Designing a minibinder against a gammaproteobacterial cupin domain

A surface that mixes aromatic rings with charged side chains asks two things of a binder: to cover the rings, and to avoid burying the charges without partners. That was the problem at this site on a cupin domain-containing protein from Gammaproteobacteria, where tryptophan and tyrosine lie among arginines. All structures and outcomes here were computed, not measured.

Target sequence: APASGYRRRQVGARDPRSGCEMVEVEIPANARLDYPRWGGRPYRQRLWLVEGALRVDYGEQSFHLQRGDRLDFGVDRAVTFATAGQACRYLLV

Starting binder, 90 residues: GLLDLGEDLEELEEDFDEFASSVMKSKDSDEAKEKARKFIRYLLKKYGEKNKKVILKVGRVLILYNLYDGRGMPYIQAKEVYDAFADEVN

Here is the predicted structure of the unmutated complex.
């Protein structure tokens, strides 16, 4: 089952050659999503914050995103997405 | 098929949900994959080795549903979790 309040919507078809896809995600206020670091083949994620605010921790770095901000990060370190009093909506590739 | 898994199917779905939560708490991909390997052996013990093929088929759907769709783990990572799960017993 999905995490409470987390909503994911696929935007367009997944690229069958690379497996890349764009998703639209909504995270409610006062939420936290933790992702383990992932070894092996490197790849990048790109996030575009459409509405709200979002903190992204990428390893020991913290990025405080506001509407319109973008972030490019890897998977080789643990990642946390956290919201405070404001929900957020973003695109992720 | 195992359509007589009616009540077992609900329990199986709960098992995958709990597994998915545990995976997301892993330190790294190696720990996540080891949890996947232990999980398939647990399922075979719990539900019987004769259900291996069904468990693998349902497991592919439920791992992607719980990790990718439900928790936002990148698709390729959720696939790697399934591969560790399936490869353990193939």
């Amino acid at each position: 089952a999905p995490a409470s309040g987390y909503r994911r919507r696929q935007v367009g078809a997944r690229d069958p050659r690379s497996g890349c896809e764009m998703v639209e995600v909504e995270i409610p206020a006062n939420a936290r999503l933790d992702y383990p670091r992932w070894g092996g083949r490197p790849y990048r994620q790109r996030l575009w914050l459409v509405e709200g605010a979002l903190r992204v921790d990428y390893g020991e770095q913290s990025f405080h995103l506001q509407r319109g901000d973008r972030l490019d990060f890897g998977v080789d370190r643990a990642v946390t997405f956290a919201t405070a009093g404001q929900a957020c909506r973003y695109l992720l590739v | 098929g195992l359509l007589d898994l009616g009540e077992d199917l609900e329990e199986l779905e709960e098992d995958f949900d709990e597994f998915a939560s545990s995976v997301m708490k892993s330190k790294d991909s190696d720990e996540a994959k080891e949890k996947a390997r232990k999980f398939i052996r647990y399922l075979l013990k719990k539900y019987g080795e004769k259900n291996k093929k069904v468990i693998l088929k349902v497991g592919r759907v439920l791992i992607l549903y719980n990790l990718y769709d439900g928790r936002g783990m990148p698709y390729i990572q959720a696939k790697e979790v399934y591969d560790a799960f399936a490869d353990e017993v193939n």

Residues belong to the binder unless marked as the target's. In the starting model, S29, A32, M73, Q77, E80 and V81 surrounded target W38, a loop residue, while D28 formed a salt bridge with target R37. Y68 lay against target R8 and E21, and P74 and I76 against target Y43. A script chose the substitutions, always applying them to the best design so far.

With D28E, G72Q and Q77M, the complex was predicted to be far less stable. Originally, loop residue D28 paired with target R37, loop residue G72 grazed target Y6, R8 and Y35, and Q77 in helix 4 rested on target W38. The variant had no reliable binding geometry. Crowding where the glycine had been was plausible, but could not be separated from the other changes.

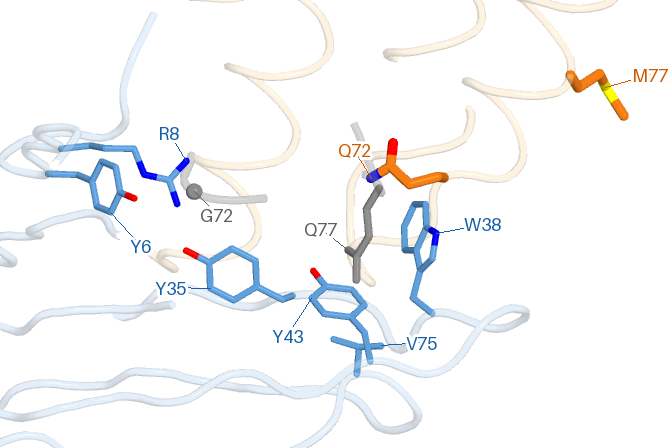
G72Q and Q77M overlaid on the earlier pose near target Y6, R8, Y35 and W38, with old side chains gray, new ones orange and target residues blue. These views use one predicted model apiece and draw its polar contacts as dashes; the text goes by what most predictions agree on, which may be fewer bonds.

The D17F, S26Y and E80W variant performed far worse than the start in the prediction. Bulky aromatics replaced D17 in helix 1, which hydrogen bonded to the backbone of target A1, loop residue S26 beside target P36, and E80 in helix 4, which hydrogen bonded to target W38. Lost polar contacts or excess bulk may have mattered, but no dependable pose emerged to show which.

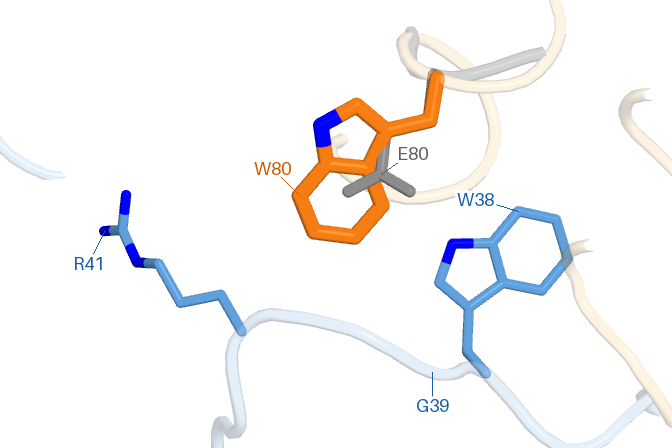
E80W placed on the earlier pose, with target W38, G39 and R41.

Once D28P and G72A were made, the modelled interaction was severely undermined. Proline removed the charge facing target R37 and restricted the loop backbone, while alanine added a methyl near target Y6, R8 and Y35. Either could have distorted its loop, though the binder's placement was too uncertain to tell.

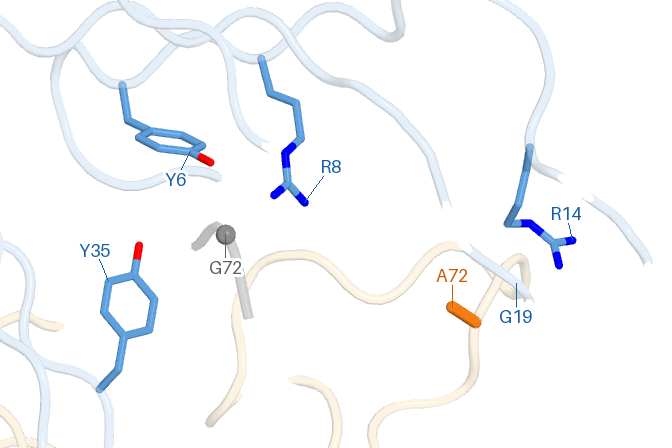
G72A overlaid on the earlier pose beside target Y6, R8 and Y35.

When the binder acquired Y68H and Y75L, the complex was predicted to be about as stable as before. H68 in helix 3 hydrogen bonded to target R8 and E21 without the tyrosine's packing, and L75 in helix 4 only brushed target R14, which Y75 had leaned on. Bonds from N66 and G70 to the target's N-terminal backbone also disappeared. These losses were apparently tolerable, but the starting design was retained.

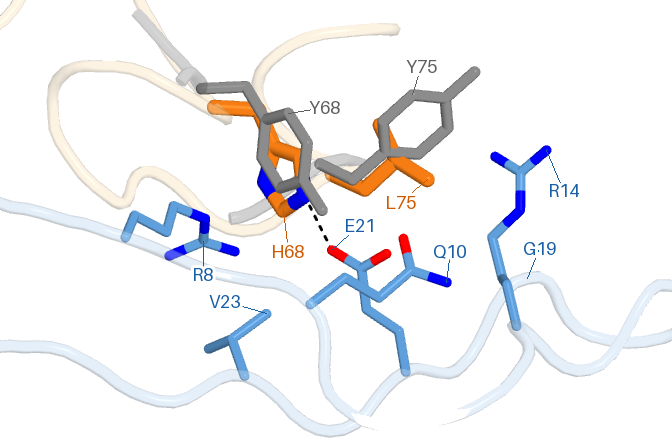
Y68H and Y75L with target R8, R14 and E21.

The S29L and A32I variant was computed to perform far worse than the start. Both positions sat in helix 2 against target W38, and S29 also hydrogen bonded to the backbone of target R37 and G39. No convincing complex formed in the model, perhaps because larger side chains prevented this close approach or because the serine hydroxyl was missed.

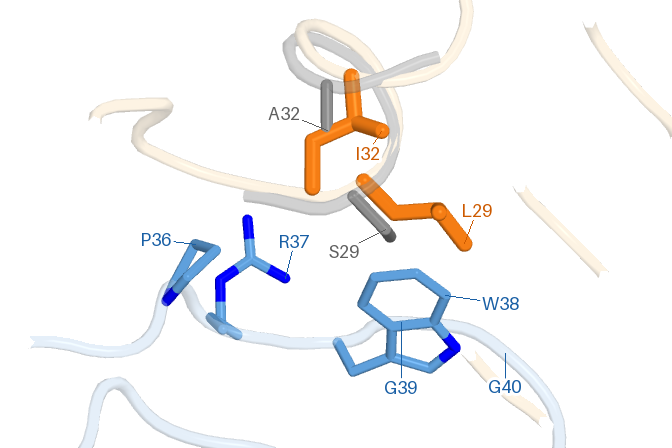
S29L and A32I beside target P36, R37, W38 and G39.

With R71Y and Q77I in place, the predicted interaction was strengthened, and both were carried forward. Y71 in helix 3 kept the backbone hydrogen bond to target Y35 but lost the arginine's bond to target A1. I77 still lay on target W38 and also reached target R41, which gained a salt bridge with E80. M73 shifted from target W38 to target P36, and N66 and G70 lost their bonds to the target's N-terminus. A nonpolar side chain plausibly suited the tryptophan better than glutamine did, although neither substitution was tested alone.

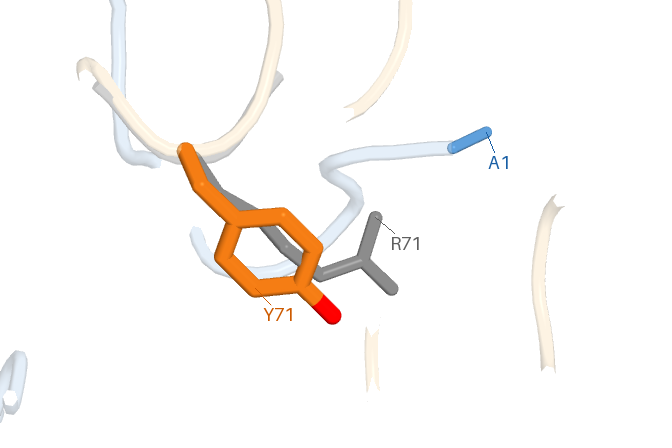
R71Y next to target A1.

Adding V23T, Y68W and I77M gave a complex predicted to be less stable. Position 23 in helix 1 stayed marginal to target P36. W68 hydrogen bonded to target E21 but gave up the tyrosine's packing on target R8 and its bond to target Q10. M77 kept target W38 and traded target R41 for target V75. A poorer fit at 68 or methionine's flexibility might have been the cost.

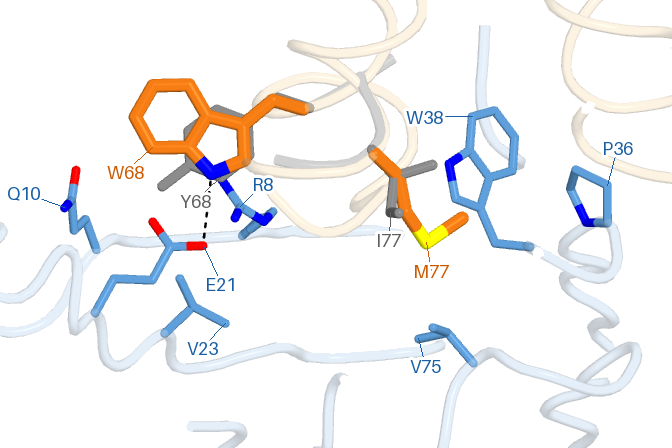
Y68W and I77M among target R8, Q10, E21, W38 and V75.

The K27R and E80H variant performed far worse in the model than the best design so far. Loop position 27 only skimmed target P36 and R37 with either side chain. H80 hydrogen bonded to and lay against target W38 and R41, but the salt bridge to the latter was gone, as was the contact of M73 with target P36. This suggested that hydrogen bonding could not replace a negative charge at 80.

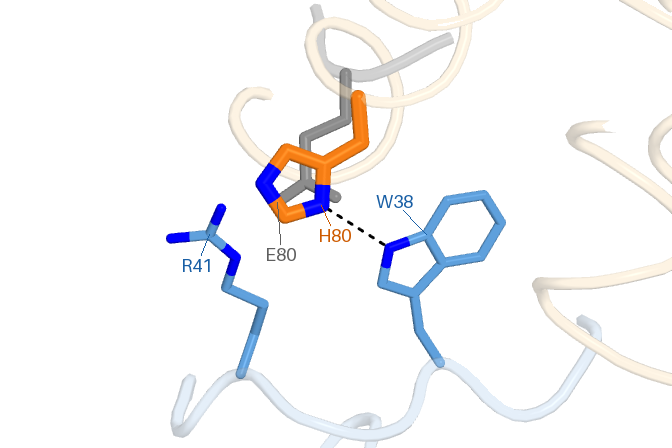
E80H with target W38 and R41.

After K27F and I77F, the predicted interaction was badly undermined. K27 had been peripheral, whereas I77 fitted against target W38 and R41, where a rigid phenyl ring may have been too large. Without a trustworthy pose, that remained a guess.

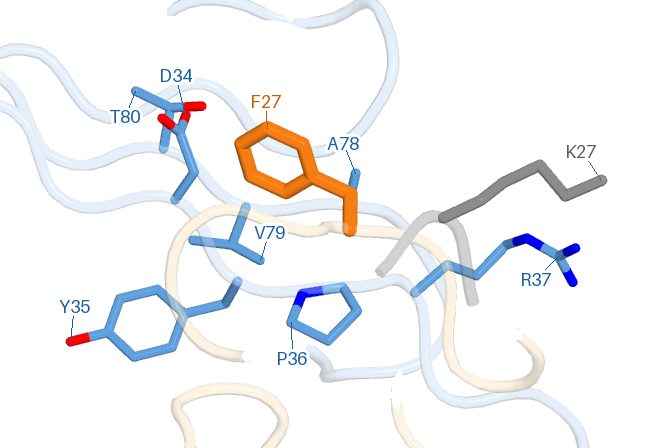
K27F set on the earlier pose near target Y35, P36 and R37.

With S29I and Y71F, the complex was expected to be far less stable. The binder found no well-defined position. Y71 had bonded to target Y35 through its backbone, which phenylalanine could also do, so suspicion fell more on replacing the small serine beside target W38. That agreed with the variant containing S29L, though neither isolated the position.

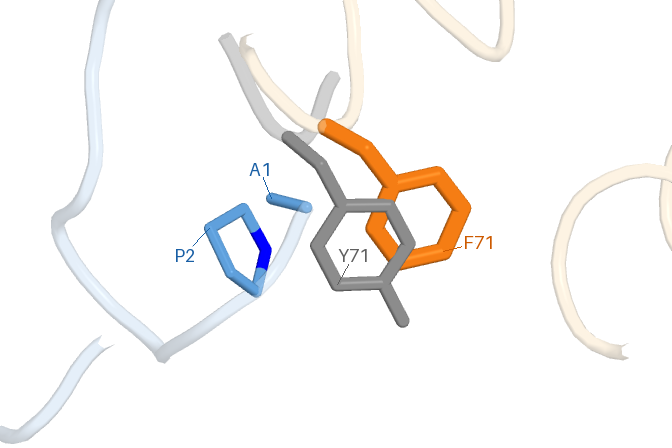
Y71F beside target A1 and P2.

The K27L and D28N variant was predicted to perform worse than the best design so far. L27 gained a hydrogen bond between its backbone and that of target R37. N28 still touched that arginine but, being neutral, formed no salt bridge, and M73 left target P36. The new bond apparently did not make up for the losses.

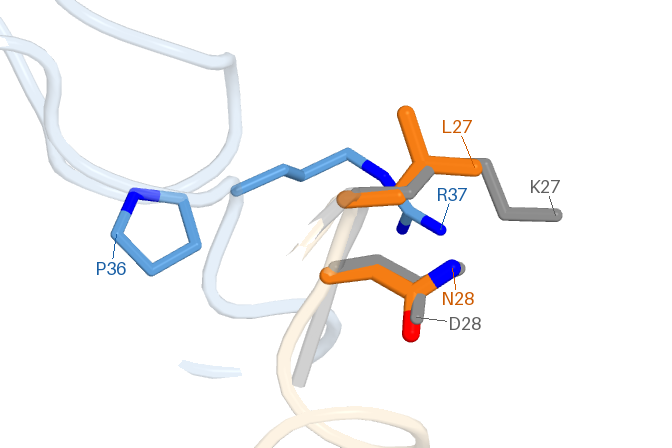
K27L and D28N with target P36 and R37.

Once P74R and I77L were made, the modelled interaction was strengthened, and both were kept. Proline in the loop before helix 4 had contacted only target Y43. R74 also lay against target E21 and the target's strand residues Q45 and L92, forming a salt bridge with the glutamate and hydrogen bonds to its backbone and to the glutamine. Arginine probably suited this patch because its long stem can pack while its tip reaches polar partners. L77 covered target W38 and V75, leaving target R41, and M73 returned from target P36 to the tryptophan. The gain came despite losing the D28 salt bridge.

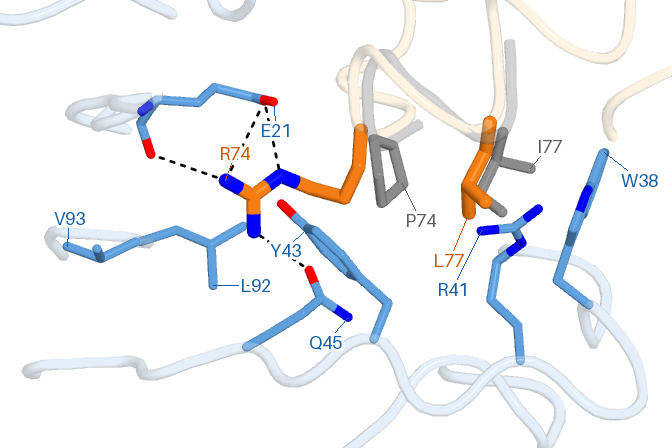
P74R and I77L among target E21, W38, Y43, Q45 and L92.

When the binder took on Y68K and R74K, the computed complex was far less stable. K68 kept the backbone bond to target R8 but lost the ring's packing and put a positive charge beside that arginine. K74 touched only target Q45, and Y75 lost a backbone bond to target E21, although the D28 salt bridge returned. Repulsion at 68 and lysine's inability to reproduce the arginine network at 74 probably both contributed.

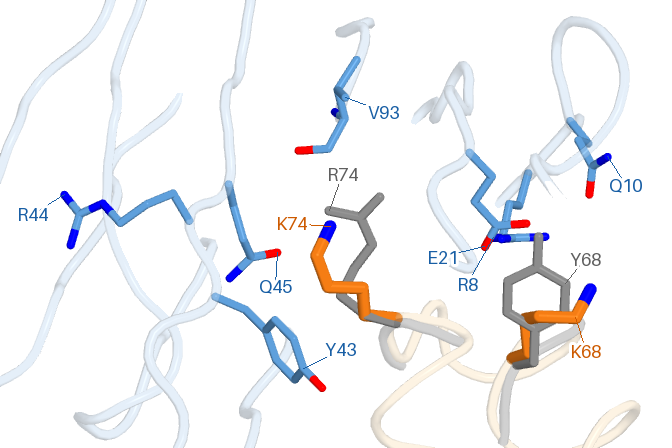
Y68K and R74K with target R8, Q10, E21 and Q45.

The D28W and A32V variant fared far worse in the prediction than the best design so far. Both enlarged side chains facing the same target loop, where D28 had rested on target R37 and A32 on target W38. Tryptophan was the more drastic change in size and charge, but there was no reliable pose from which to assign blame.

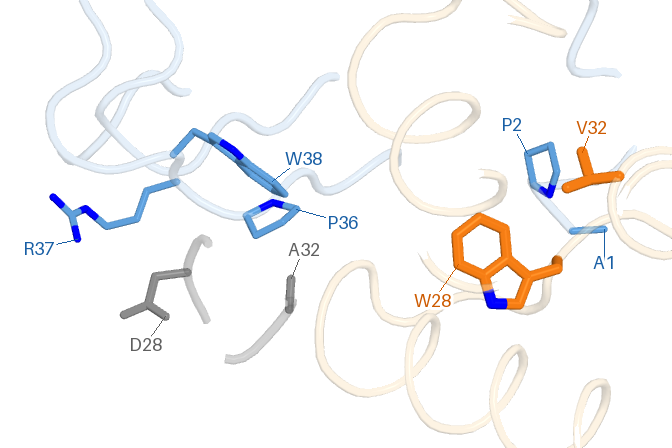
D28W and A32V overlaid on the earlier pose near target P36, R37 and W38.

With A32V, D69E and I76P, the predicted interaction was strengthened, and all three were carried forward. V32 touched target P36 as well as the tryptophan, which pointed toward D28W as the previous variant's problem. E69 in helix 3 lost the aspartate's salt bridge with target R8, while P76 kept the contact with target Y43. K27 gained a backbone bond to target R37, and D28 regained its salt bridge there. Valine may have filled spare room and proline may have steadied the start of helix 4, but their shares were unresolved.

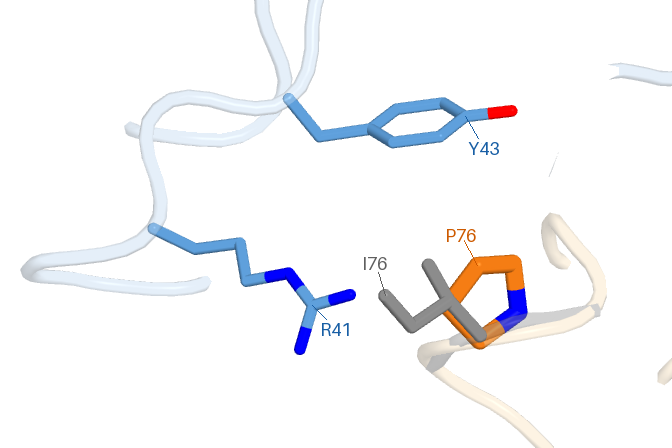
I76P beside target R41 and Y43.

Given K57E, V58N and G70A, all in helix 3, the complex was predicted to be about as stable as before, and they were not kept. Positions 57 and 58 made no lasting target contact before or after, and A70, like glycine, only grazed target P2 and Y6.

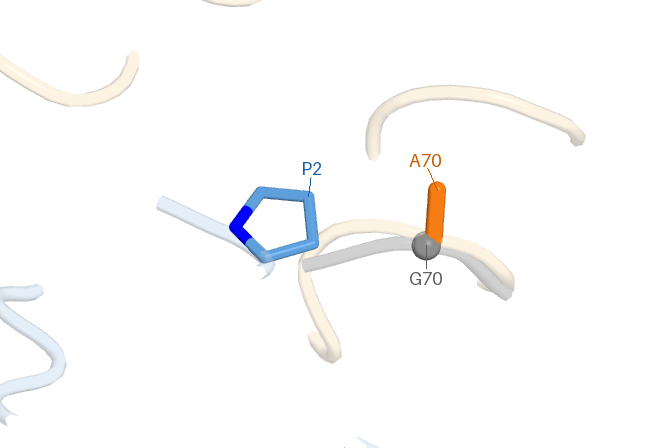
G70A near target P2.

The D8F and G70A variant was modelled as performing worse than the best design so far. Position 8 in helix 1 had no persistent target contact either way. A70 now pressed on target P2, and Y75 lost its packing on target R14. Since G70A had just been tolerated, D8F may have acted indirectly, but the contacts did not clearly explain the decline.

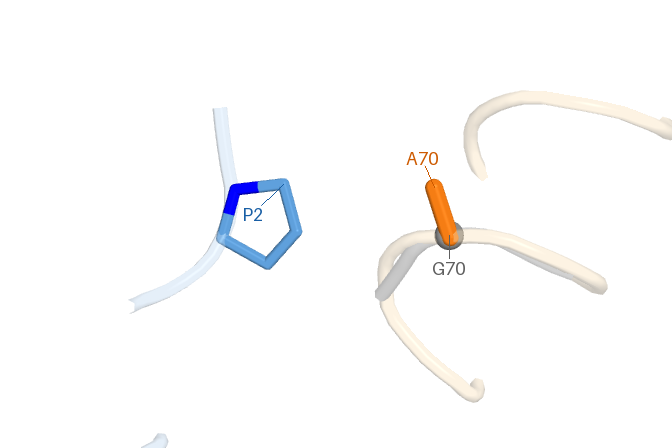
G70A shown with target P2.

The best design overall carried A32V, D69E, R71Y, P74R, I76P and Q77L. It was predicted to bind far better than the start, with a confidently modelled interface.

Final sequence: GLLDLGEDLEELEEDFDEFASSVMKSKDSDEVKEKARKFIRYLLKKYGEKNKKVILKVGRVLILYNLYEGYGMRYPLAKEVYDAFADEVN

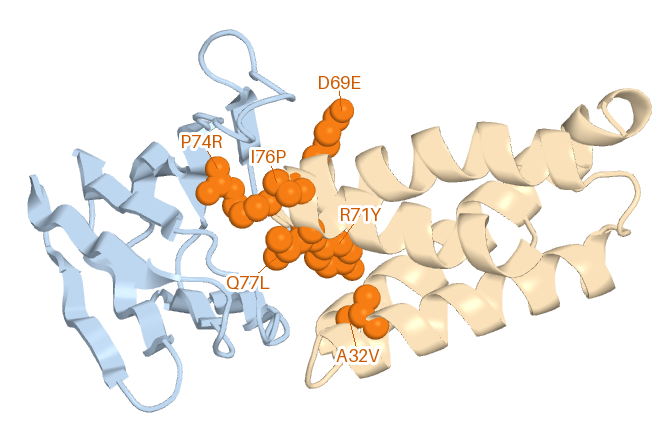
The whole final complex, with the target pale blue, the binder pale orange and side chains that differ from the start as orange spheres.

The predictions favored enclosing target W38 with moderately sized nonpolar side chains, namely V32, M73, L77 and V81, together with an acid at 80 that could bond to the tryptophan and pair with target R41. Along the same target loop they favored a small serine at 29 and aspartate at 28, although the latter's salt bridge was not indispensable. Toward the target's strands, they favored arginine at 74 to engage target E21 and Q45, with P76 against target Y43. Tyrosine suited position 68 beside target R8, Q10 and E21, with histidine tolerated, and Y71 ended up against target A1 and P2.

The predictions disfavored variants with bulk at 28 or 29, an aromatic at 77, a replacement for G72, no acid at 80, or lysines at 68 and 74. Because every variant combined substitutions, these preferences were inferred from groups of changes, and none was established for one position alone.